The target is an HTH AsnC-type domain-containing protein from Pseudomonadota, and the binder is a 79-residue miniprotein.

Target sequence: MTDSILDKADCRILSLLQRDCLLPAETIAEKIGLSASSVLRRVKKLRGDGVIRGQVAVVDTNKLGVHLTFVTVLEIVKEQKEQLAKLQYWLTHEISVQQAFYTTGSADLYLIVVAANVESYNDVTQRLVAANPIIRRVTTNVTLQTFKKGIFVPTNHDYDSLPR

Starting binder: RSRALARIKSLTKSEDGKSAQLAFTFAGDDDDPDFDVTPHGPQEIERHDDGSTTYRFDWTFKNKKTGRELPFSFVQTVR

Predicted complex (target, then binder):
Amino acid sequence: MTDSILDKADCRILSLLQRDCLLPAETIAEKIGLSASSVLRRVKKLRGDGVIRGQVAVVDTNKLGVHLTFVTVLEIVKEQKEQLAKLQYWLTHEISVQQAFYTTGSADLYLIVVAANVESYNDVTQRLVAANPIIRRVTTNVTLQTFKKGIFVPTNHDYDSLPR
Amino acid sequence: RSRALARIKSLTKSEDGKSAQLAFTFAGDDDDPDFDVTPHGPQEIERHDDGSTTYRFDWTFKNKKTGRELPFSFVQTVR
């Protein structure tokens, strides 16, 4: 367990900011029972400590013409540490790969790949396989419907608010 | 051109939106100049309560020049 310096107010601030990062400090302060100056000081510290790593716009993929999402599963040849690092570098820099996870289980990696069309997806898989000989098998799952897609990280406040 | 493995040619959604059909192509069909392509047939993965079935379609692509084999798979839910 890593040490946590976060108190209850910090957790509430993080919960609110993860839902709307443009909330004014005064609005946050009213909701959690602190002064606006205290909220501002806490947010500055959360950024300085790297708890808040940044802020981004969340966009609607369909309105940008990015209509397809794939769950792409990789099996790789194990015990090739240098090649695994090269694969990680490639995945980190490929903009169509939205997420990539090295996991336990029978498969080795799970990717979330977004694409405007099948041609773009095919291009991603071809480039992936060509650049990464460590890959032993590729399995492609087409997303039928996206039920939920988000980056929210629950805090202790959020867990304490769950019903029984 | 592309020495690609199996390629998705088209994706068609079912009328109820609960499944998608994938049409596949291979570079050069059965006469691909770079690969010997071996299908292994569909395998049923799961039958769902709504009457749809999820299948896994498998191929082995053997590079004619190097002999390297790469399994390639697609998973597809069909009503």
């Amino acid at each position: 367990m890593t040490d946590s310096i976060l108190d209850k107010a910090d957790c509430r601030i993080l919960s609110l900011l993860q839902r709307d990062c443009l909330l004014p400090a005064e609005t946050i302060a009213e909701k959690i029972g602190l002064s606006a100056s205290s909220v501002l000081r806490r947010v500055k510290k959360l950024r300085g400590d790297g708890v808040i790593r940044g802020q981004v716009a969340v966009v609607d993929t369909n309105k940008l013409g990015v209509h397809l999402t794939f769950v792409t599963v990789l099996e790789i040849v194990k015990e090739q540490k240098e090649q695994l690092a090269k694969l990680q570098y490639w995945l980190t820099h490929e903009i169509s790969v939205q997420q990539a996870f090295y996991t336990t289980g029978s498969a080795d990696l799970y990717l979330i790949v977004v694409a405007a069309n099948v041609e773009s997806y095919n291009d991603v898989t071809q480039r992936l396989v060509a650049a990464n000989p460590i890959i032993r098998r590729v399995t492609t799952n087409v997303t039928l419907q996206t039920f939920k897609k988000g980056i929210f990280v629950p805090t202790n406040h959020d867990y304490d608010s769950l019903p029984r | 051109r592309s020495r690609a493995l199996a390629r998705i040619k088209s994706l068609t959604k079912s009328e109820d939106g609960k499944s998608a059909q994938l049409a596949f192509t291979f570079a050069g069909d059965d006469d691909d100049p770079d690969f010997d392509v071996t299908p292994h047939g569909p395998q049923e993965i799961e039958r769902h309560d709504d009457g749809s079935t999820t299948y896994r379609f498998d191929w082995t692509f053997k590079n004619k020049k190097t002999g390297r084999e790469l399994p390639f798979s697609f998973v597809q839910t069909v009503r």

The site spans a target helix (V118 to A130), a strand (R136 to V142), the loops after each, and nearby L68 and F70. The binder's sixth strand pairs with that target strand through backbone hydrogen bonds, while its first strand meets the helix. All structures and outcomes here are computed predictions, and none has been measured. Edits always refer to the binder, and the starting design is the first lead.

## Candidate 1: I8F and R56K

I8 rests against target V118 and Y121, and its backbone hydrogen-bonds to target N122. R56 lies near the like-charged target R137. Is this candidate predicted to be the better binder?

Result: No, predicted far worse. No reliable bound structure emerges. Phenylalanine may crowd the helix, and lysine keeps the positive charge, but their effects cannot be separated.

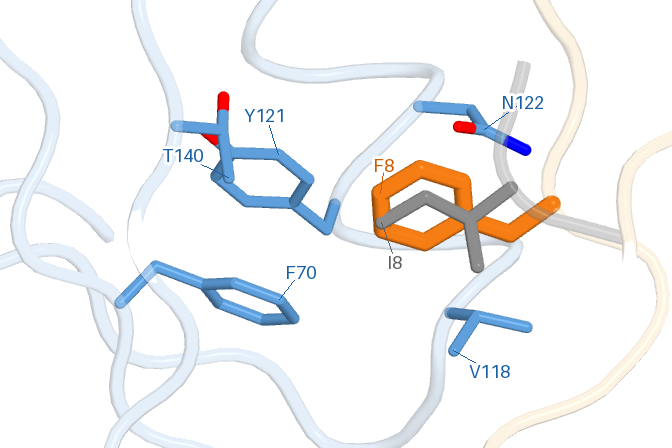
I8F near target V118, Y121 and N122, with the old side chain gray, the new one orange and the target blue. In every panel, a dashed line is a polar contact in that particular model; the text goes by what most predictions agree on, which may be fewer bonds.

## Candidate 2: S19L and R56W

S19 grazes target L144, and R56 sits by target R137. Do these edits help or hurt?

Result: They hurt predicted binding badly. The binder has no convincing placement, so removing the charge repulsion does not appear sufficient in this bulky pairing.

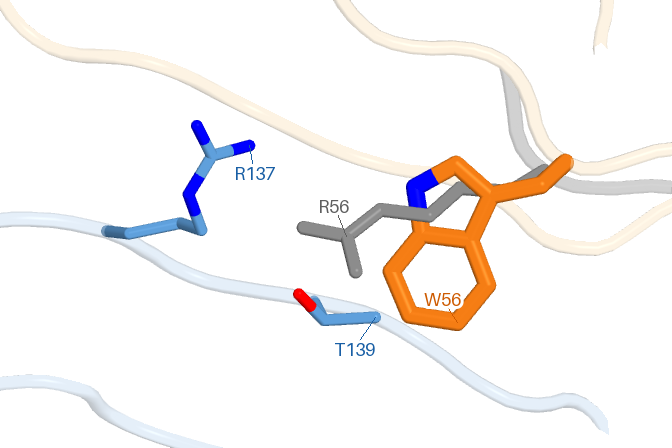
R56W beside target R137 and T139.

## Candidate 3: L11M, K18A and F74W

L11 contacts target V142, K18 brushes target L144, and F74 lies against target T140. Which is expected to bind more strongly, this candidate or the current lead?

Result: The current lead, by a wide predicted margin. The candidate's placement is uncertain. Tryptophan may be too large here, though it is not tested alone.

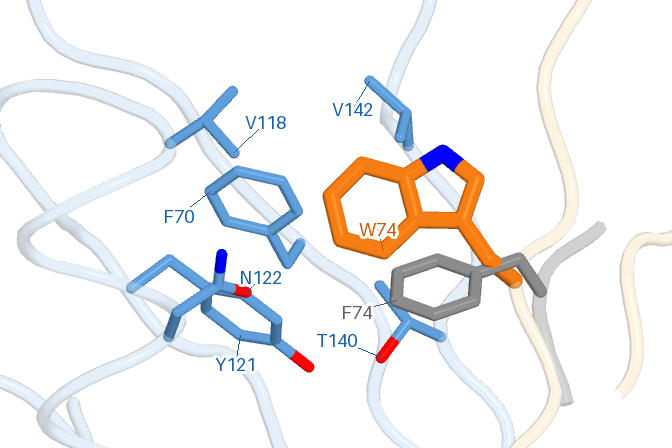
F74W among target F70, Y121, T140 and V142.

## Candidate 4: A20I and T77V

A20 and T77 both skim target L144. Is this candidate predicted to bind better?

Result: No, predicted far worse. There is no dependable model of the complex, and such light original contacts do not explain the loss.

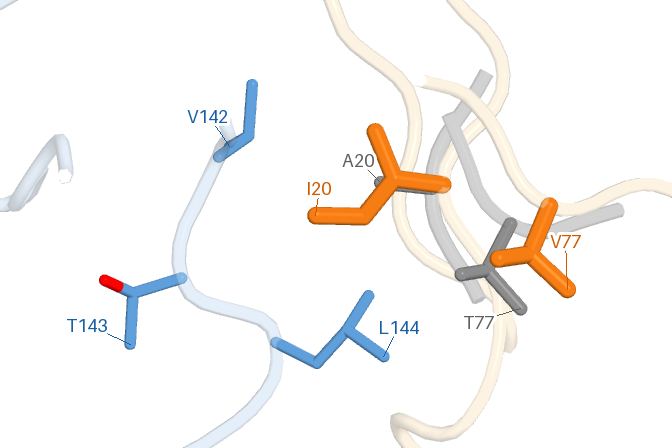
A20I and T77V near target V142, T143 and L144.

## Candidate 5: S19T, A20P and F74A

S19 and A20 lightly touch target L144, while F74 rests on target T140. Do the edits help or hurt?

Result: They hurt greatly in the prediction, leaving no clear binding mode. Proline could disrupt the binder's second strand, and alanine could leave a gap where the ring was.

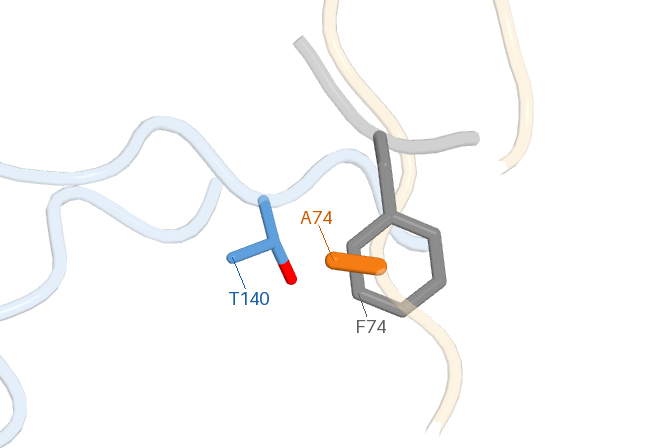
F74A beside target T140.

## Candidate 6: P39V, F72V and V75T

P39 has no lasting target contact, and F72 leans on target V138. V75 pairs its backbone with target T140 and contacts target N141. How does this candidate rank against the current lead?

Result: The current lead is predicted to bind far more strongly. The candidate cannot be placed reliably. Weaker hydrophobic packing along the sixth strand is one possible cause.

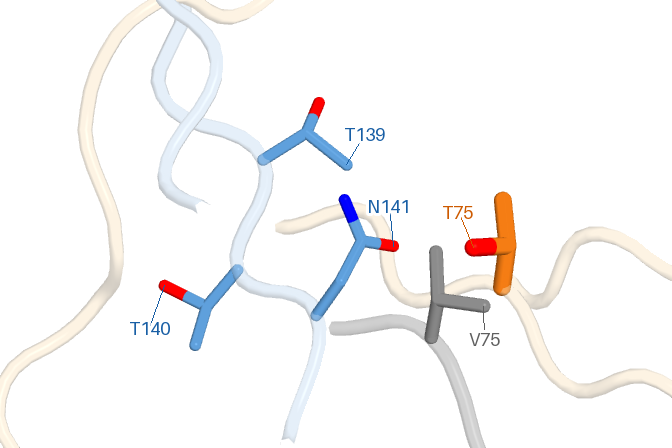
V75T, overlaid on the earlier design's pose, with target T139, T140 and N141.

## Candidate 7: R68E, F72R and F74P

R68 hydrogen-bonds to the backbone of target P133. F72 and F74 sit against target V138 and T140, respectively. Is this predicted to be the better binder?

Result: No, predicted far worse, with no trustworthy bound structure. Proline lacks a backbone NH and may distort the pairing strand, though either charge change could also contribute.

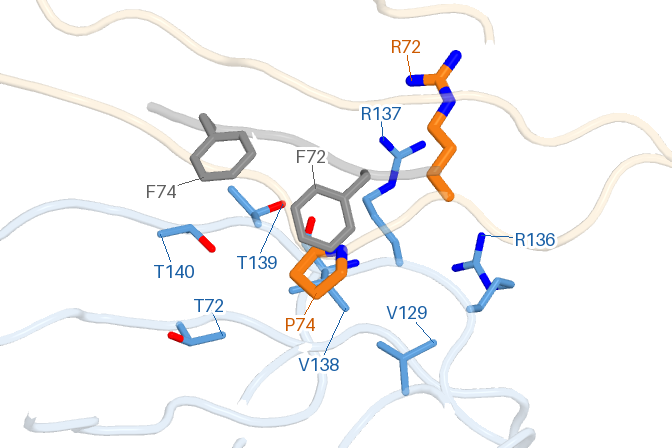
F74P and F72R, overlaid on the earlier design's pose, near target V129, V138 and T140.

## Candidate 8: V37I and F72Q

V37 makes no consistent target contact, and F72 lies against target V138. Does this pair help or hurt?

Result: Neither; predicted binding is similar, and the lead stays. I37 remains out of contact and Q72 only grazes target V138. Elsewhere, binder L5 meets target T125 and the backbone of binder G17 hydrogen-bonds to target Q145, perhaps offsetting the lost packing.

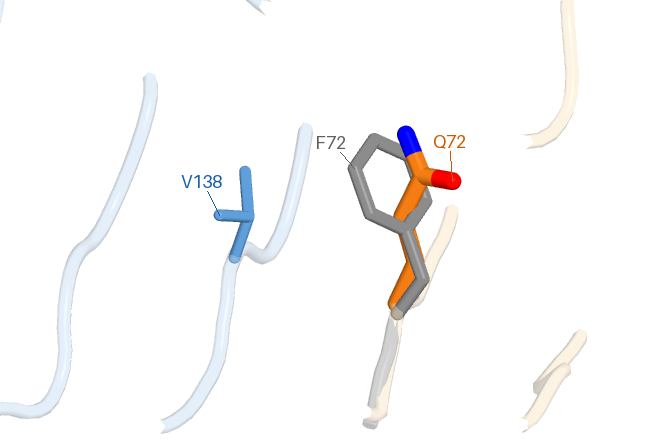
F72Q beside target V138.

## Candidate 9: R3F, R56E and P71L

R3 has no stable target contact, and R56 is near target R137. P71 rests on that same arginine and pairs its backbone with target V138. Which should bind more strongly, this candidate or the current lead?

Result: The candidate is predicted to be far stronger and becomes the current lead. F3 settles against target V129, and E56 forms a salt bridge with target R137. L71 keeps proline's contacts and adds a backbone hydrogen bond to target R136. Binder L5, L11 and G17 also gain contacts with target Q126, F70 and Q145, respectively.

Each edit has a plausible benefit. Phenylalanine covers a hydrophobic spot, glutamate turns repulsion into attraction, and leucine supplies the backbone NH that proline lacks. Since they arrive together, none can take sole credit.

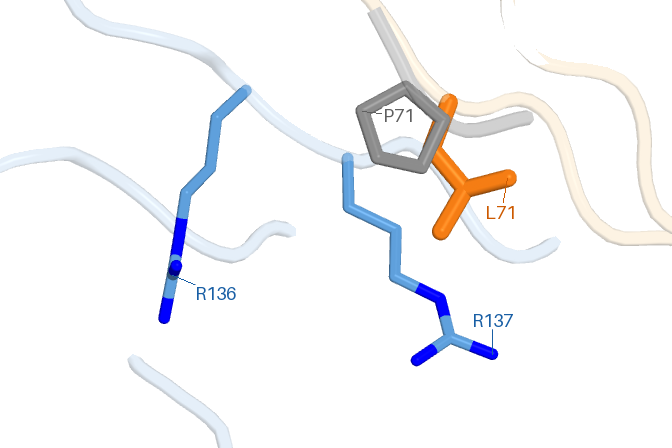
P71L alongside target R136 and R137.

## Candidate 10: G28S and F72Q

G28 has no regular target contact, while F72 now touches target V129 and V138. Is this candidate predicted to bind better?

Result: Yes, predicted better, and both edits carry forward. S28 stays out of contact, and Q72 merely brushes target T125 and V138. Target Q126 gains a hydrogen bond to the backbone of binder F3 and loses one to binder R7. The contacts do not clearly explain the gain. F72Q was part of a tie earlier, so its partner edit or the new background may matter.

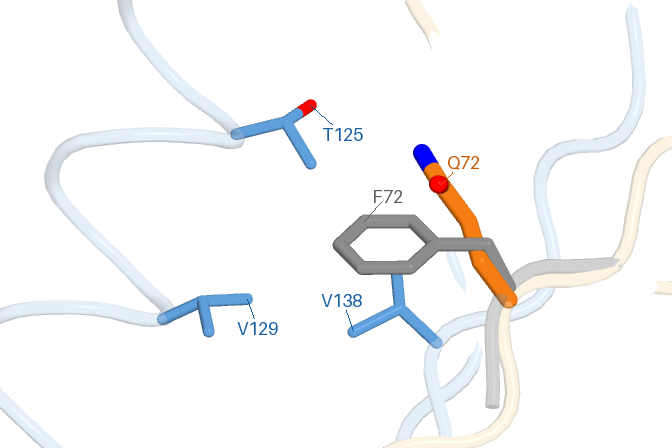
F72Q near target T125, V129 and V138.

## Candidate 11: E15A and L70V

E15 makes no lasting target contact. L70 nestles against target V129, I135 and R136. Do the edits help or hurt?

Result: Neither, by the prediction, so they are not kept. A15 adds no contact, V70 retains only target V129, and binder L5 loses its packing against target Q126. A smaller hydrophobic residue seems tolerable at position 70.

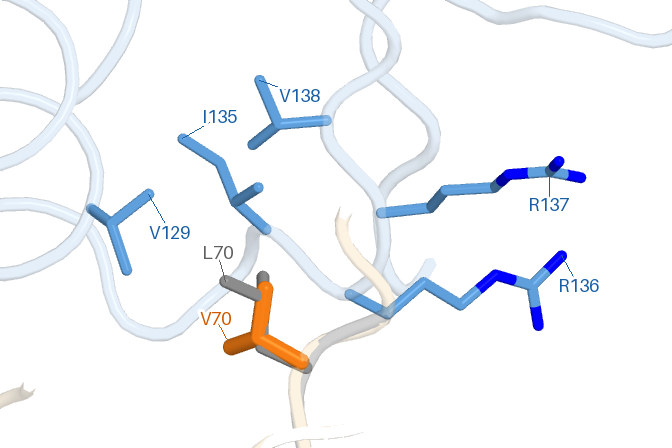
L70V near target V129, I135 and R136.

## Candidate 12: D16N, K18R and V75P

D16 and K18 skim target Q145 and L144, respectively. V75 pairs with the backbone of target T140 and touches target N141. How does this candidate rank against the current lead?

Result: The current lead is predicted to bind more strongly. N16 and R18 keep their light contacts, but P75 trades valine's interactions for packing against target T139. Binder I8 loses target F70, and binder D58 loses its salt bridge to target R137. Interrupted strand pairing at the proline is the likeliest cause.

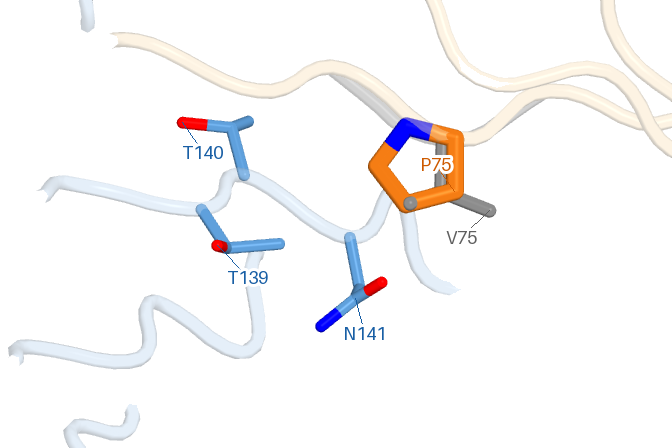
V75P beside target T139, T140 and N141.

## Candidate 13: L11M, K13H and S19F

L11 sits among target F70, V118 and V142. K13 hydrogen-bonds to the backbone of target T143, and S19 grazes target L144. Is this predicted to be the better binder?

Result: No, predicted worse. The old contacts persist, while M11 adds target L68 and H13 adds target L144. These changes do not explain the decline, and extra contact need not mean a better fit.

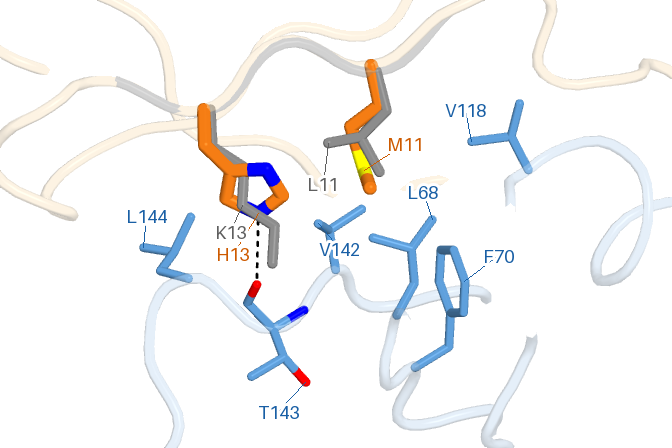
L11M and K13H with target L68, F70, V118 and V142 to L144.

## Candidate 14: H48D and L71A

H48 has no consistent target contact. L71 pairs with the backbone of target R136 and V138 and leans on target R137. Do these edits help or hurt?

Result: Neither; predicted binding is comparable, and the lead stands. D48 remains out of contact, and A71 preserves leucine's interactions, suggesting that the backbone matters most here. Among other shifts, binder F3 gains packing against target Q126 and A130, while binder E56 loses its salt bridge.

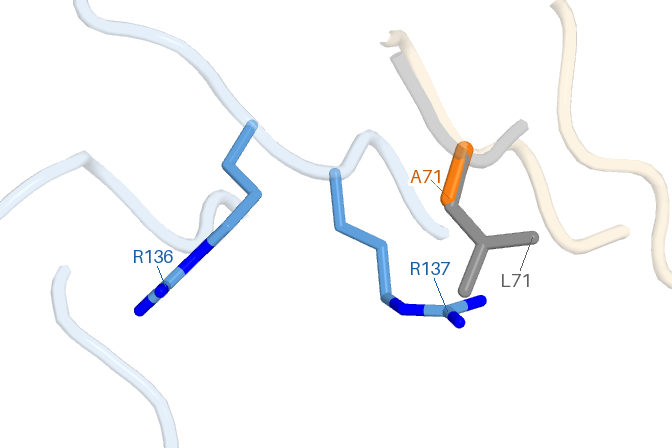
L71A alongside target R136 and R137.

## Candidate 15: G17R and S19A

The backbone of G17 hydrogen-bonds to target Q145, and S19 brushes target L144. Which is expected to bind more strongly, this candidate or the current lead?

Result: The current lead is predicted to be far stronger. The candidate finds no convincing placement. The loop may need a backbone shape that glycine adopts easily, although S19A could contribute.

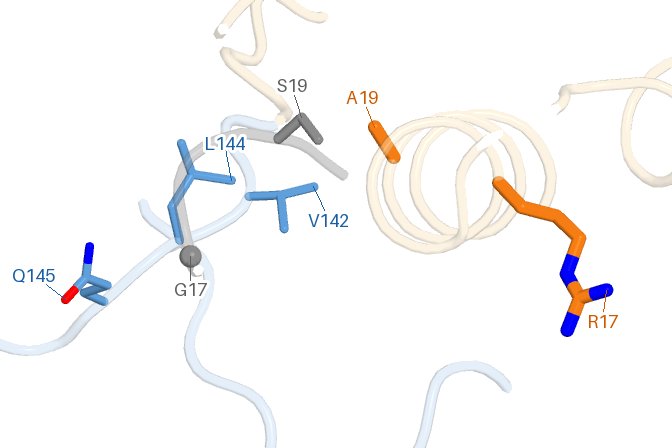
G17R and S19A, overlaid on the earlier design's pose, near target V142, L144 and Q145.

## Candidate 16: A4P and S19T

A4 and S19 only just reach target Q126 and L144, respectively. Is this candidate predicted to bind better?

Result: Yes, predicted better, and it becomes the current lead. P4 has no lasting target contact and T19 still grazes target L144, so contacts do not explain the gain. Proline might stiffen the loop between binder F3 and L5.

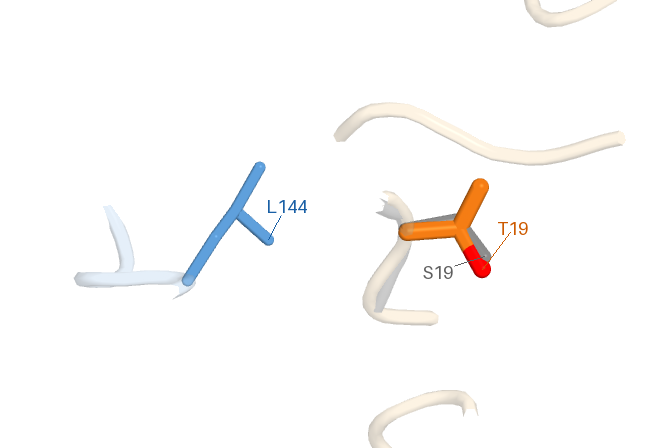
S19T beside target L144.

## Candidate 17: F3R, L5A and L71A

F3 rests on target V129, and its backbone hydrogen-bonds to target Q126. L5 covers target T125, Q126 and V129, while L71 pairs with the target strand. Do the edits help or hurt?

Result: They hurt predicted binding. R3 loses its hold on the target, A5 only skims target Q126, and binder R7 loses a salt bridge to target D123. A71 keeps its contacts and was tolerated earlier, so lost packing against the helix is the likelier cause.

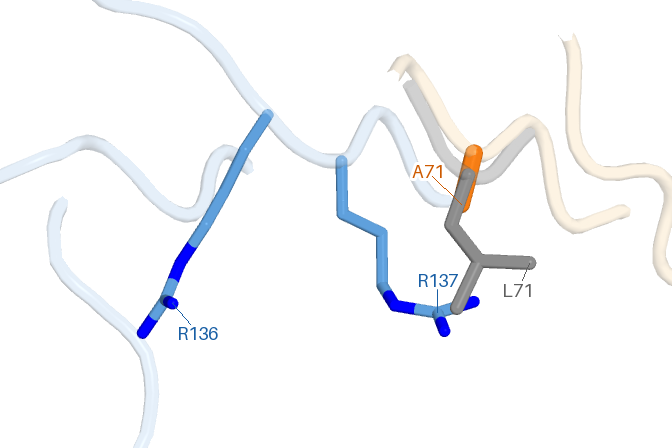
L71A next to target R136 and R137.

## Candidate 18: E15A and K18R

E15 has no stable target contact, and K18 lightly touches target L144. How does this candidate rank against the current lead?

Result: They look equivalent in predicted binding, and the lead is retained. Contacts at both positions are unchanged, consistent with a minor role for these side chains.

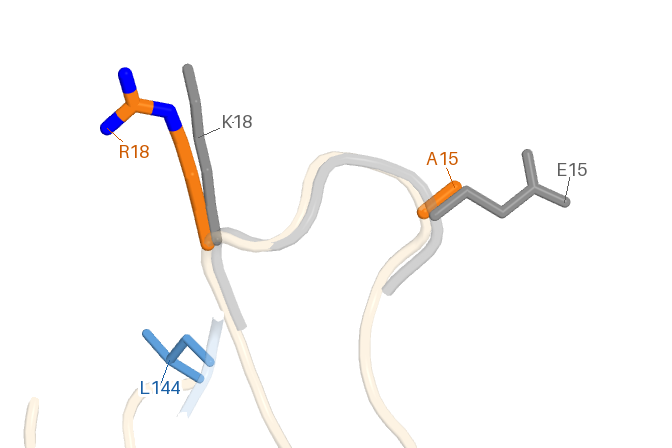
K18R and E15A with target L144.

## What the predictions favor

The best design is candidate 16, predicted to bind far better than the start. It carries R3F, A4P, S19T, G28S, R56E, P71L and F72Q, and its interface is modelled with confidence.

Final binder: RSFPLARIKSLTKSEDGKTAQLAFTFASDDDDPDFDVTPHGPQEIERHDDGSTTYEFDWTFKNKKTGRELLQSFVQTVR

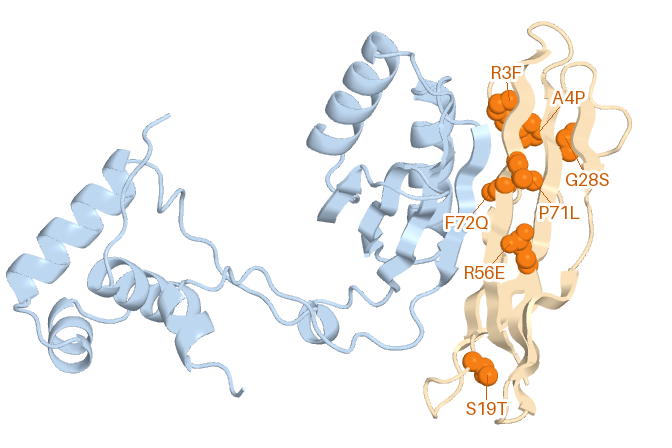
The final complex, with the target pale blue, the binder pale orange and side chains that differ from the start as orange spheres.

The predictions favor an unbroken binder strand in which positions 71, 73 and 75 pair with the backbone of target R136, V138 and T140. Leucine or alanine serves at 71, leucine or valine at 70, and glutamine can replace the ring at 72. Hydrophobic side chains cover the neighboring surface: binder F3 and L5 near target V129, binder I8, L11 and L22 across the patch formed by target F70, V118 and V142, and binder F74 against target T140.

Around this core, the favored design matches charges, with binder E56 facing target R137 and binder R7 facing target E119 and D123. Binder K13, G17 and R68 add hydrogen bonds to the target's loops.

Because every candidate combines edits, the cautions are inferences. The predictions argue against proline in the pairing strand, positive charge at binder position 56, and stripping the large hydrophobic side chains from 3 and 5. They also favor leaving binder I8, L11, G17, A20, F74 and V75 as they are.